# Editing an antibody Fv against a PadR family regulator

The target is a PadR family transcriptional regulator from Paludibaculum.

Target sequence: MPPQNSAQTALDLLILTLLDRRGPLHGYAIANFIEDLSDEALKVEEGSLYPALHRMEEKGWVAAEWTITGSKRRARQYSITHGGQSQLSAETQRWAGFSLGVARVLQQA

Starting Fv, with VH and VL each numbered sequentially: VH: QVQLKESGPDLVQPSQTLSLTCTVSGFSLIDYNDHWVRQPPGKGLEWVGTLFYDGETDYNSALKSRLSISRDTSKNQVFLKLSSLETEDTAMYYCTRTEFDEDTDADRTYWGQGTSVTVSS VL: DIQMTQTTSSLSASLGDRVTFSCRASQDVRYMLNWYQQKPDGTVKLLIFYSRNLQSGVPSRFSGSGSGTDYSLTIANLEQEDFATYFCQQDKKIPLTFGSGTKLEIK

The predicted pose of the binder on its target:
């Protein structure tokens, strides 16, 4: 299988990291955390977020369920699966290598 | 697209019961909660109560003993009844509807234009 | 109950300015924070849901930010229609509660 492009891999990595470290989250909470933790450097649009979550659900990396919030509204909550934890470990290593490679080119060019 | 309009009397006397109707035009194809919110003159917005998608209600604790919220889904109407009126119940009354998107966490919240109610002898 | 505080009751600004509205919650609302616009005729509409997400049809000059207990609404490049009162509201738990509002007035 051809690998995902780096932009999709980056978003997937961020989502899986948040779900692994923070536990289950609603989609807009994921987007808010990414923007806050990156000090607004990364913007996560609804048009990118929900397709990524859907794709990751199809791949078995996240699971989604309806929950009832404290204000008694229904909201879709996402959690990382065992398969998602394996993917997170693998992609973290690939990203570290990729980032180092990019940094070396920028330094040595 | 959903539109809401409040109707009812604009002048009522203390001790009477306020009856307001929220008429919703447009059809909600997804689950929703309906709310009543009021704004006394020169003051902020105050939540009155909510009628949830499952038919349950929850009311502002200060109003709970005098308050009833109900709906007629066949007519797409929401009702507010507030008994034993006091002059402090004078306010602009709004109905609102929050729809829950099945594909995202997005809320779609619609507000009526509001109806002014004065409680005065 | 979660108290919502908007300490500034009014702001004055000119067309084209950038203004920021502040809102503080008495406890963590976990991004469950909405912003509403109330026009002088009493009309209210949702601008921002879940701290920073624009409601459909709201211009991109509106933006939201914040986390935990502290949230902000920013309007860049003010236009005539933006002179109104702005309320925050928490959606974390019942009872739903609103800030007292900040009125934006033309200078």

Every structure and binding effect described here is computed, and none has been measured.

## Trial 1: VL p.Leu96Ile

VL Leu96, in CDR-L3, only grazes target Ser71. With isoleucine there, predicted affinity falls sharply relative to the parent, meaning the best design so far. The variant has no reliably modelled pose, and the original light contact does not explain so large a loss. The starting design remains the parent.

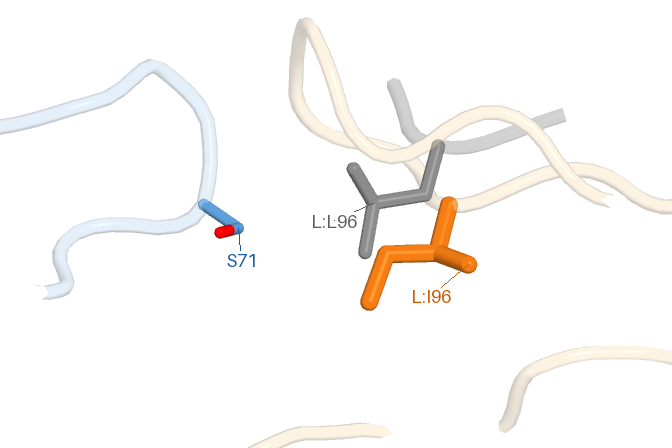
VL p.Leu96Ile beside target Ser71, with the old side chain in gray, the new one in orange and the target in blue. The close-ups each come from a single predicted structure, whose polar contacts are dashed; some don't hold up in repeat predictions, and the text doesn't count them.

## Trial 2: VL p.Tyr31Gln

VL Tyr31, in CDR-L1, lies against target helix residues Asn32, Phe33 and Asp36 and hydrogen-bonds to Asp36. The glutamine variant is predicted to bind far more weakly and is dropped. Its placement is uncertain. Glutamine can still hydrogen-bond, but it probably cannot cover the helix as an aromatic ring does.

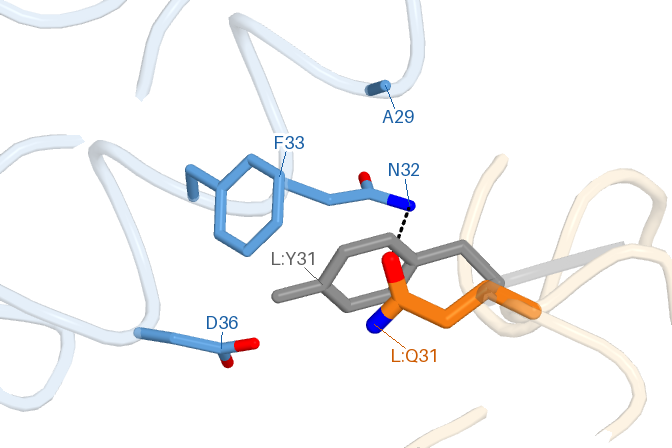
VL p.Tyr31Gln with target Ala29, Asn32, Phe33 and Asp36.

## Trial 3: VH p.Asp105Gly

VH Asp105, in CDR-H3, hydrogen-bonds to the target backbone at Gly27, Tyr28 and Arg76, bonds with Tyr50 and Arg73, and rests on Tyr28. The edit is predicted to be harmful, so the parent stays.

Glycine merely brushes target Tyr28 and Tyr50. VH Thr104 also leaves target Tyr50, although VH Glu102 reaches Trp66. Removing the carboxylate likely costs the loop an anchor while making it more flexible.

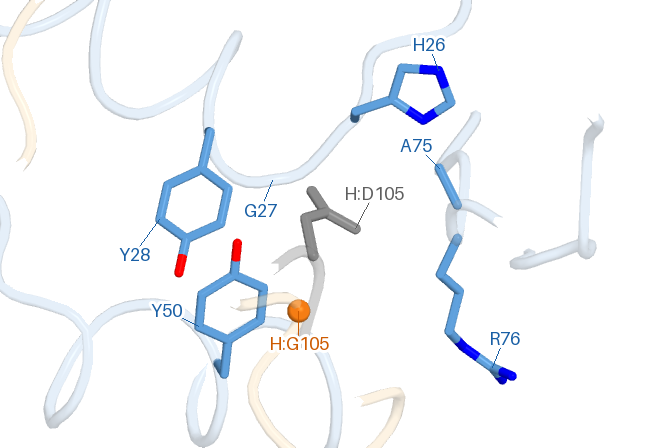
VH p.Asp105Gly with target His26, Gly27, Tyr28, Tyr50, Ala75 and Arg76.

## Trial 4: VH p.Tyr53Arg + VH p.Ala106Val + VL p.Ser51Tyr

VH Tyr53 in CDR-H2 rests on target Arg74, VH Ala106 in CDR-H3 meets Tyr28, and VL Ser51 in CDR-L2 skims Asn32. Predicted affinity falls steeply, and the set is discarded. No dependable pose emerges. Arginine could be repelled by target Arg74, or the two enlarged side chains could crowd the interface, but these effects cannot be separated.

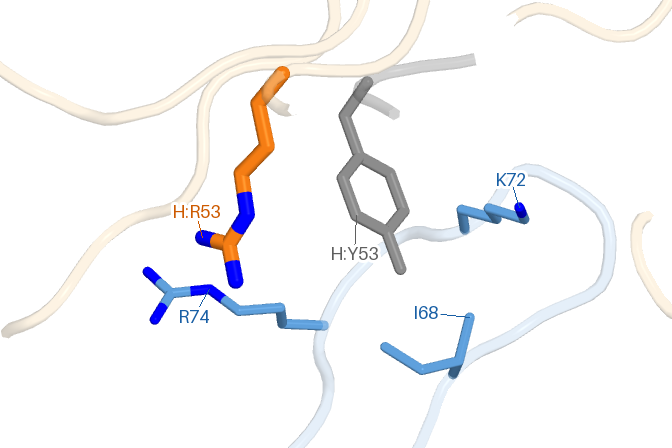
VH p.Tyr53Arg with target Ile68, Lys72 and Arg74.

## Trial 5: VL p.Arg52Ser

VL Arg52, in CDR-L2, forms salt bridges with target Glu35, Asp36 and Glu40 and hydrogen-bonds to Asn32. Serine is predicted to be very harmful, and arginine stays. The variant cannot be placed with confidence, plausibly because serine has neither the reach nor the charge to engage this acidic patch.

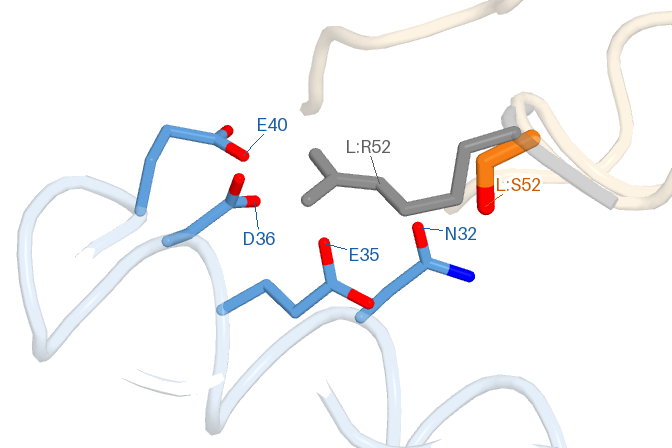
VL p.Arg52Ser, laid onto the parent's pose, with target Asn32, Glu35, Asp36 and Glu40.

## Trial 6: VH p.Asp107Thr + VL p.Tyr31Ser + VL p.Tyr50Lys

VH Asp107 in CDR-H3 pairs with target Arg73, and VL Tyr31 covers the helix around Phe33. VL Tyr50 in CDR-L2 lies on target Tyr28 and Ala29, with its backbone bonded to Asn32. This variant is predicted to bind far worse and is set aside. It has no trustworthy pose. Losing both rings and a charge pair may be the cause, though no single edit can be blamed.

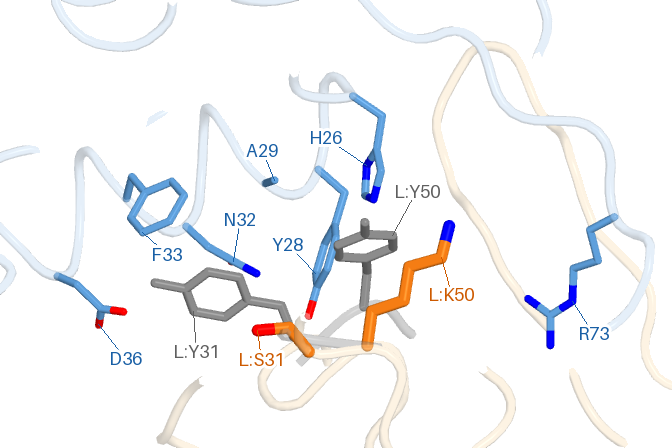
VL p.Tyr50Lys + VL p.Tyr31Ser with target His26, Tyr28, Ala29, Asn32, Phe33, Asp36 and Arg73.

## Trial 7: VL p.Tyr31Glu + VL p.Asp91Ser + VL p.Ile94Pro

VL Tyr31 bonds to target Asp36. In CDR-L3, VL Asp91 hydrogen-bonds to target Ser71 and pairs with Arg73, while VL Ile94 leans on Ser71. A large fall in predicted affinity leaves the parent unchanged.

Without a reliable pose, each edit is a suspect. Glutamate brings negative charge toward target Asp36, serine gives up a salt bridge, and proline may bend the loop.

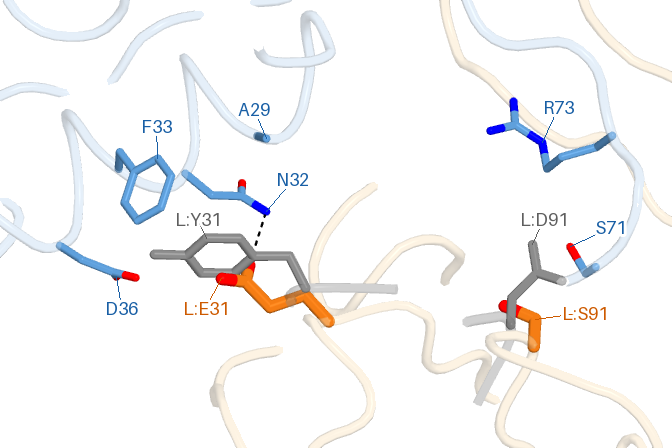
VL p.Tyr31Glu + VL p.Asp91Ser with target Ala29, Asn32, Phe33, Asp36, Ser71 and Arg73.

## Trial 8: VH p.Tyr53Leu + VL p.Arg52Gly + VL p.Asn53His

VH Tyr53 contacts target Arg74, VL Arg52 engages the acidic patch, and neighbouring VL Asn53 sits against target Tyr28. The combination is predicted to bind much more weakly and is not kept. Its pose is unresolved. Given trial 5, losing VL Arg52 could be enough, so little can be learned about the other two edits.

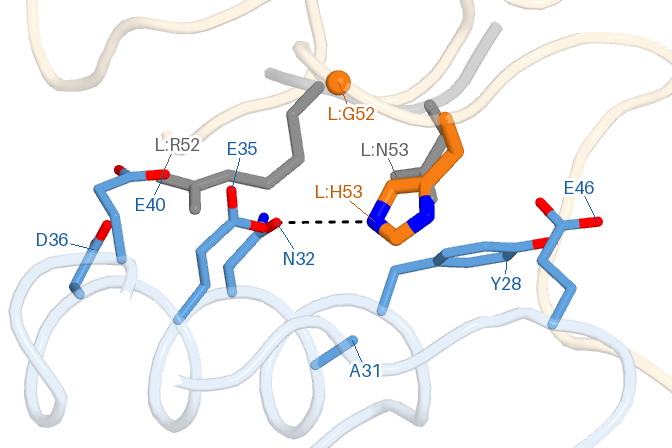
VL p.Arg52Gly + VL p.Asn53His with target Tyr28, Ala31, Asn32, Glu35, Asp36, Glu40 and Glu46.

## Trial 9: VL p.Lys93Tyr

VL Lys93, in CDR-L3, rests against target Gly70. Predicted affinity is about unchanged, and the parent keeps lysine. Tyrosine makes the same contact, suggesting that this spot has no particular need for a positive charge or a ring.

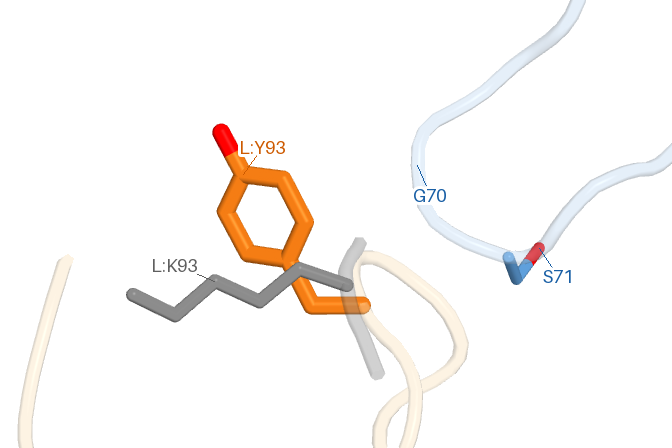
VL p.Lys93Tyr with target Gly70 and Ser71.

## Trial 10: VL p.Asn53Arg

VL Asn53, in CDR-L2, touches target Tyr28. With arginine, predicted affinity rises, and this variant becomes the parent.

Arginine keeps the Tyr28 contact, forms a salt bridge with target Glu35, and hydrogen-bonds to Asn32 and the Val44 backbone. VL Arg52 gives up its Asn32 bond and Glu35 packing, and VH Asp105 loses its bond to Arg76. A second long cation near the acidic patch appears to outweigh those losses.

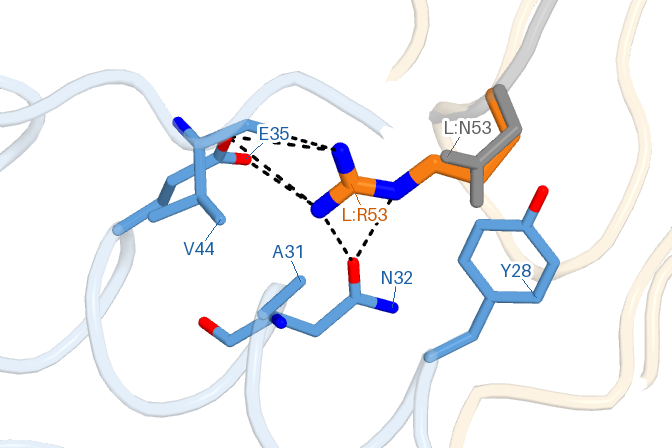
VL p.Asn53Arg with target Tyr28, Ala31, Asn32, Glu35 and Val44.

## Trial 11: VH p.Thr98Arg + VL p.Lys93Asp + VL p.Ile94Leu

VH Thr98, in CDR-H3, hardly reaches target Arg73, while VL Lys93 and Ile94 lie on target Gly70 and Ser71 respectively. The variant is predicted to bind more tightly, and all three edits are carried forward.

VL Leu94 stays on Ser71 and adds a backbone-to-backbone hydrogen bond with Gly70, whereas VL Asp93 only brushes that loop. VH Arg98 presses against Arg73 despite their like charges. Elsewhere, VH Tyr53 gains contact with target Lys72, and VH Asp105 loses a bond to target Tyr50. A better backbone fit may explain the gain, but no edit can be credited alone.

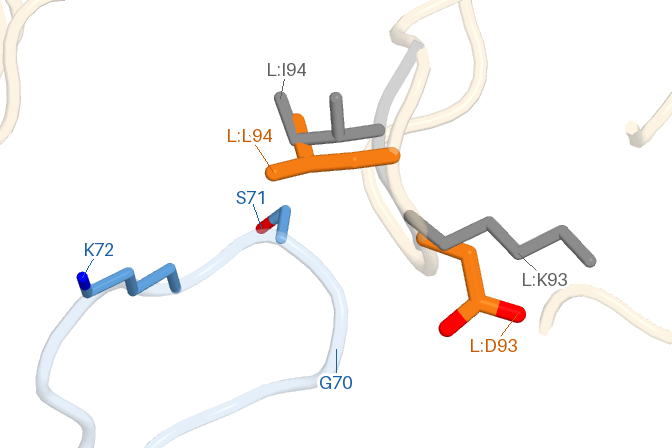
VL p.Ile94Leu + VL p.Lys93Asp with target Gly70, Ser71 and Lys72.

## Trial 12: VL p.Phe49Gly

VL Phe49, a framework residue just before CDR-L2, sets its ring against target Tyr28. Glycine is predicted to be helpful and joins the parent.

It makes no steady target contact itself. However, VH Glu102 now forms a salt bridge with target Arg74 and lies against Arg74 and Ala75. Packing is lost between VH Thr104 and target Tyr50, VL Tyr31 and target Asp36, and VL Tyr50 and target Ala29. Removing the ring may let the Fv settle differently, bringing CDR-H3 onto the basic strand.

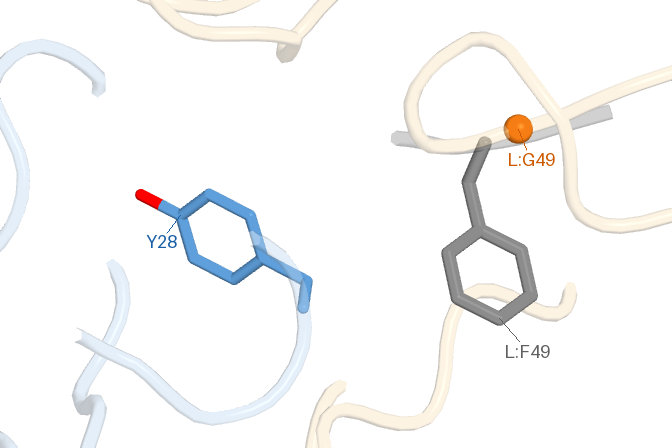
VL p.Phe49Gly with target Tyr28.

## Trial 13: VL p.Ser51Thr

VL Ser51 makes only glancing contact with target Asn32. The edit is predicted to be harmless but brings no clear gain, so serine stays. Threonine touches Asn32 just as lightly, and its extra methyl group apparently finds nothing useful to contact.

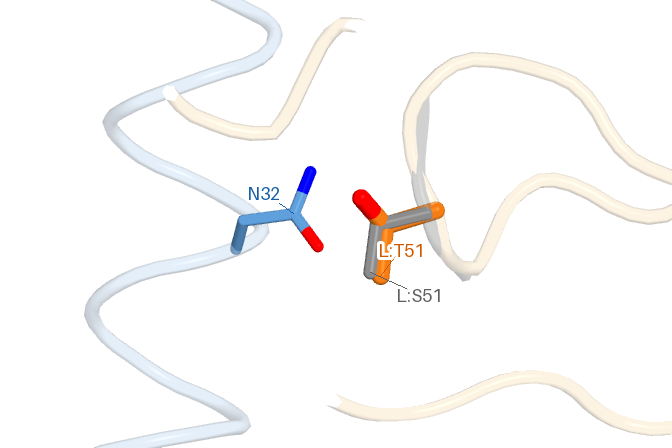
VL p.Ser51Thr with target Asn32.

## Trial 14: VL p.Arg53Asn

In the current parent, VL Arg53 forms a salt bridge with target Glu46 and hydrogen-bonds to target Tyr50. Predicted affinity falls on returning to asparagine, so arginine is retained.

Asparagine scarcely reaches Glu46. VH Glu102 and Asp103 lose contacts around target Ala75 and Arg76, although VH Tyr53, Thr104 and Asp105 gain others. Together with trial 10, this suggests that length and positive charge help here even when the acidic partner changes.

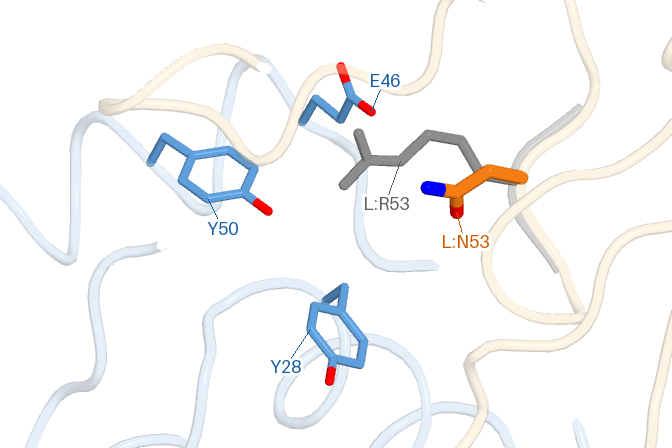
VL p.Arg53Asn with target Tyr28, Glu46 and Tyr50.

## Trial 15: VL p.Tyr31Asn + VL p.Met32Leu + VL p.Asp93Ser

VL Tyr31 now covers target Ala29, Asn32 and Phe33 and bonds to Asp36. Adjacent VL Met32 contacts target Tyr28 and Thr69, while VL Asp93 skims Gly70 and Ser71. Together the edits are predicted to be very harmful, and none is kept.

VL Asn31 only grazes target Asn32, VL Leu32 has no lasting contact, and VL Ser93 remains peripheral. VH Glu102 also lets go of target Arg74 and Ala75, while VH Tyr53 and Asp105 gain contacts. Lost CDR-L1 packing is a likely cause, consistent with trial 2.

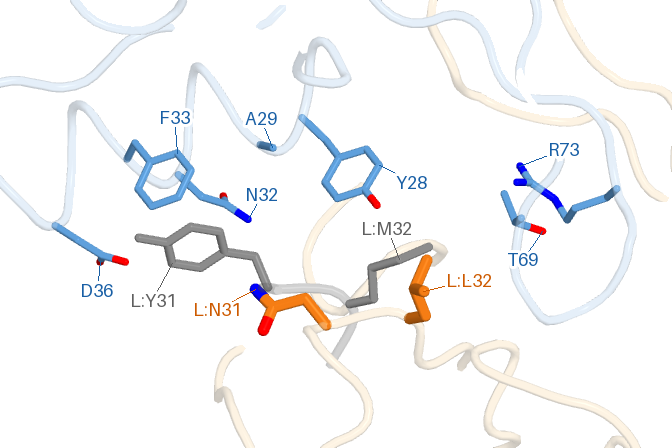
VL p.Tyr31Asn + VL p.Met32Leu with target Tyr28, Ala29, Asn32, Phe33, Asp36, Thr69 and Arg73.

## Trial 16: VH p.Arg98Gln

VH Arg98 lies against target Arg73, putting like charges close together. The glutamine variant is predicted to bind about equally well, and the parent stands. Glutamine keeps the packing without the charge, which suggests that arginine's charge has little net effect here.

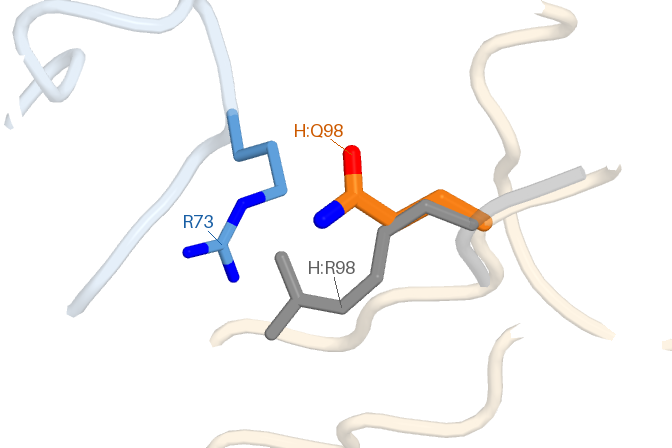
VH p.Arg98Gln with target Arg73.

## Trial 17: VL p.Asp93His

VL Asp93 lightly touches target Gly70 and Ser71. With histidine the Fv is predicted to bind worse, so aspartate stays.

Histidine settles on Gly70, as lysine and tyrosine do, but hydrogen bonds disappear between VH Asp103 and target His54 and between VL Arg53 and target Tyr50. Packing on Gly70 seems to be worth little. An acid may better suit the nearby basic strand, though no direct contact shows this.

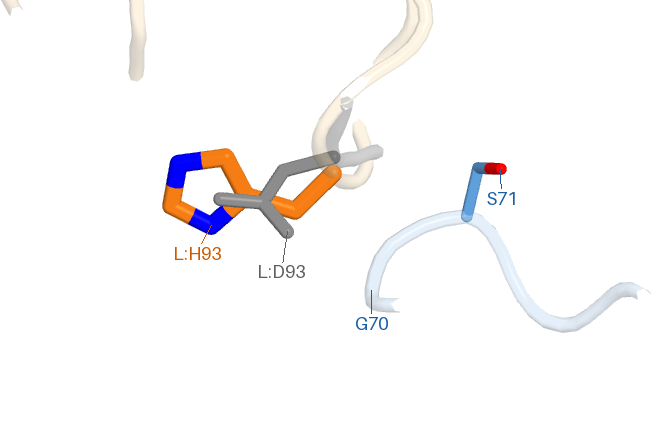
VL p.Asp93His with target Gly70 and Ser71.

## Trial 18: VH p.Phe52Trp

VH Phe52, in CDR-H2, lies against target Lys72. Predicted affinity falls with tryptophan, and the edit is dropped. The larger ring touches both Ser71 and Lys72, but Lys72 loses its backbone bond to VH Asn33, its packing with VH Tyr53 and its salt bridge to VH Asp54. The added bulk probably disturbs the site that holds this lysine.

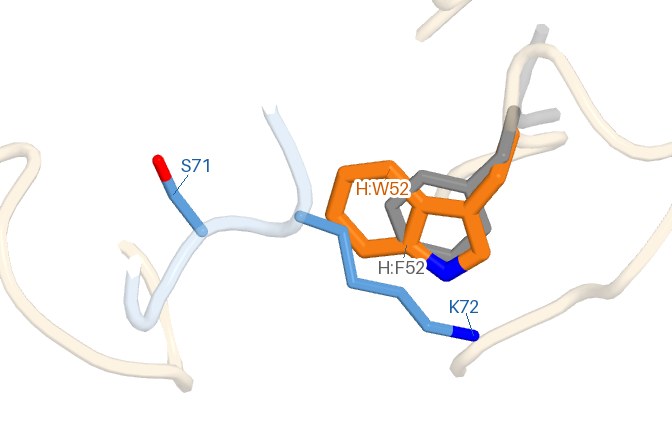
VH p.Phe52Trp with target Ser71 and Lys72.

## The final design

The best design is the parent established in trial 12, carrying VH p.Thr98Arg + VL p.Phe49Gly + VL p.Asn53Arg + VL p.Lys93Asp + VL p.Ile94Leu. It is predicted to bind far better than the start, and its interface is modelled with confidence.

Final sequence: VH: QVQLKESGPDLVQPSQTLSLTCTVSGFSLIDYNDHWVRQPPGKGLEWVGTLFYDGETDYNSALKSRLSISRDTSKNQVFLKLSSLETEDTAMYYCTRREFDEDTDADRTYWGQGTSVTVSS VL: DIQMTQTTSSLSASLGDRVTFSCRASQDVRYMLNWYQQKPDGTVKLLIGYSRRLQSGVPSRFSGSGSGTDYSLTIANLEQEDFATYFCQQDKDLPLTFGSGTKLEIK

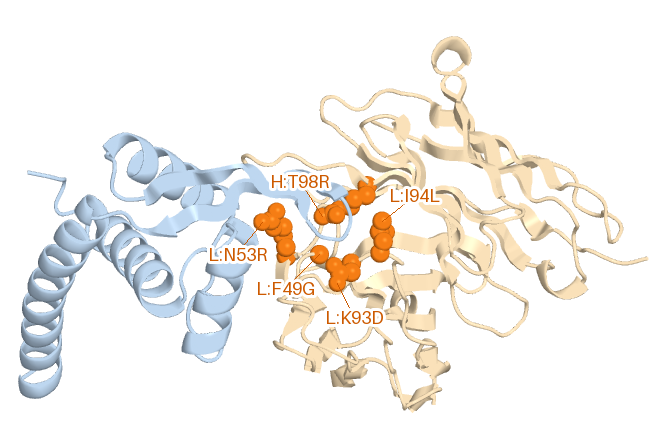
The whole final complex, with the target pale blue, the binder pale orange and side chains that differ from the start as orange spheres.

## What this target wants from a binder

On the target's acidic side, the predictions favor long cations: VL Arg52 facing Asp36 and Glu40, and VL Arg53 facing Glu46. They also favor a hydrogen-bonding aromatic, VL Tyr31, over the helix around target Phe33. VL Met32 and Tyr50 cover target Tyr28, though neither is tested alone.

On the basic strand, the modelled interface uses acids: VH Asp54 for target Lys72, VL Asp91 for Arg73, VH Asp31 and Glu102 for Arg74, and VH Asp103 for Arg76. VH Asp105 bonds to the backbone of target Tyr28 and is favored over glycine. The target's Gly70 and Ser71 are held largely through the CDR-L3 backbone.

The predictions argue against shortening VL Arg52 or Arg53, removing the ring of VL Tyr31, enlarging VH Phe52, or exchanging VL Asp93 for histidine. Even the conservative VL p.Leu96Ile is strongly disfavored. They tolerate threonine at VL 51 and glutamine at VH 98, and they prefer glycine to phenylalanine at VL 49, where giving up a contact appears to improve the fit elsewhere.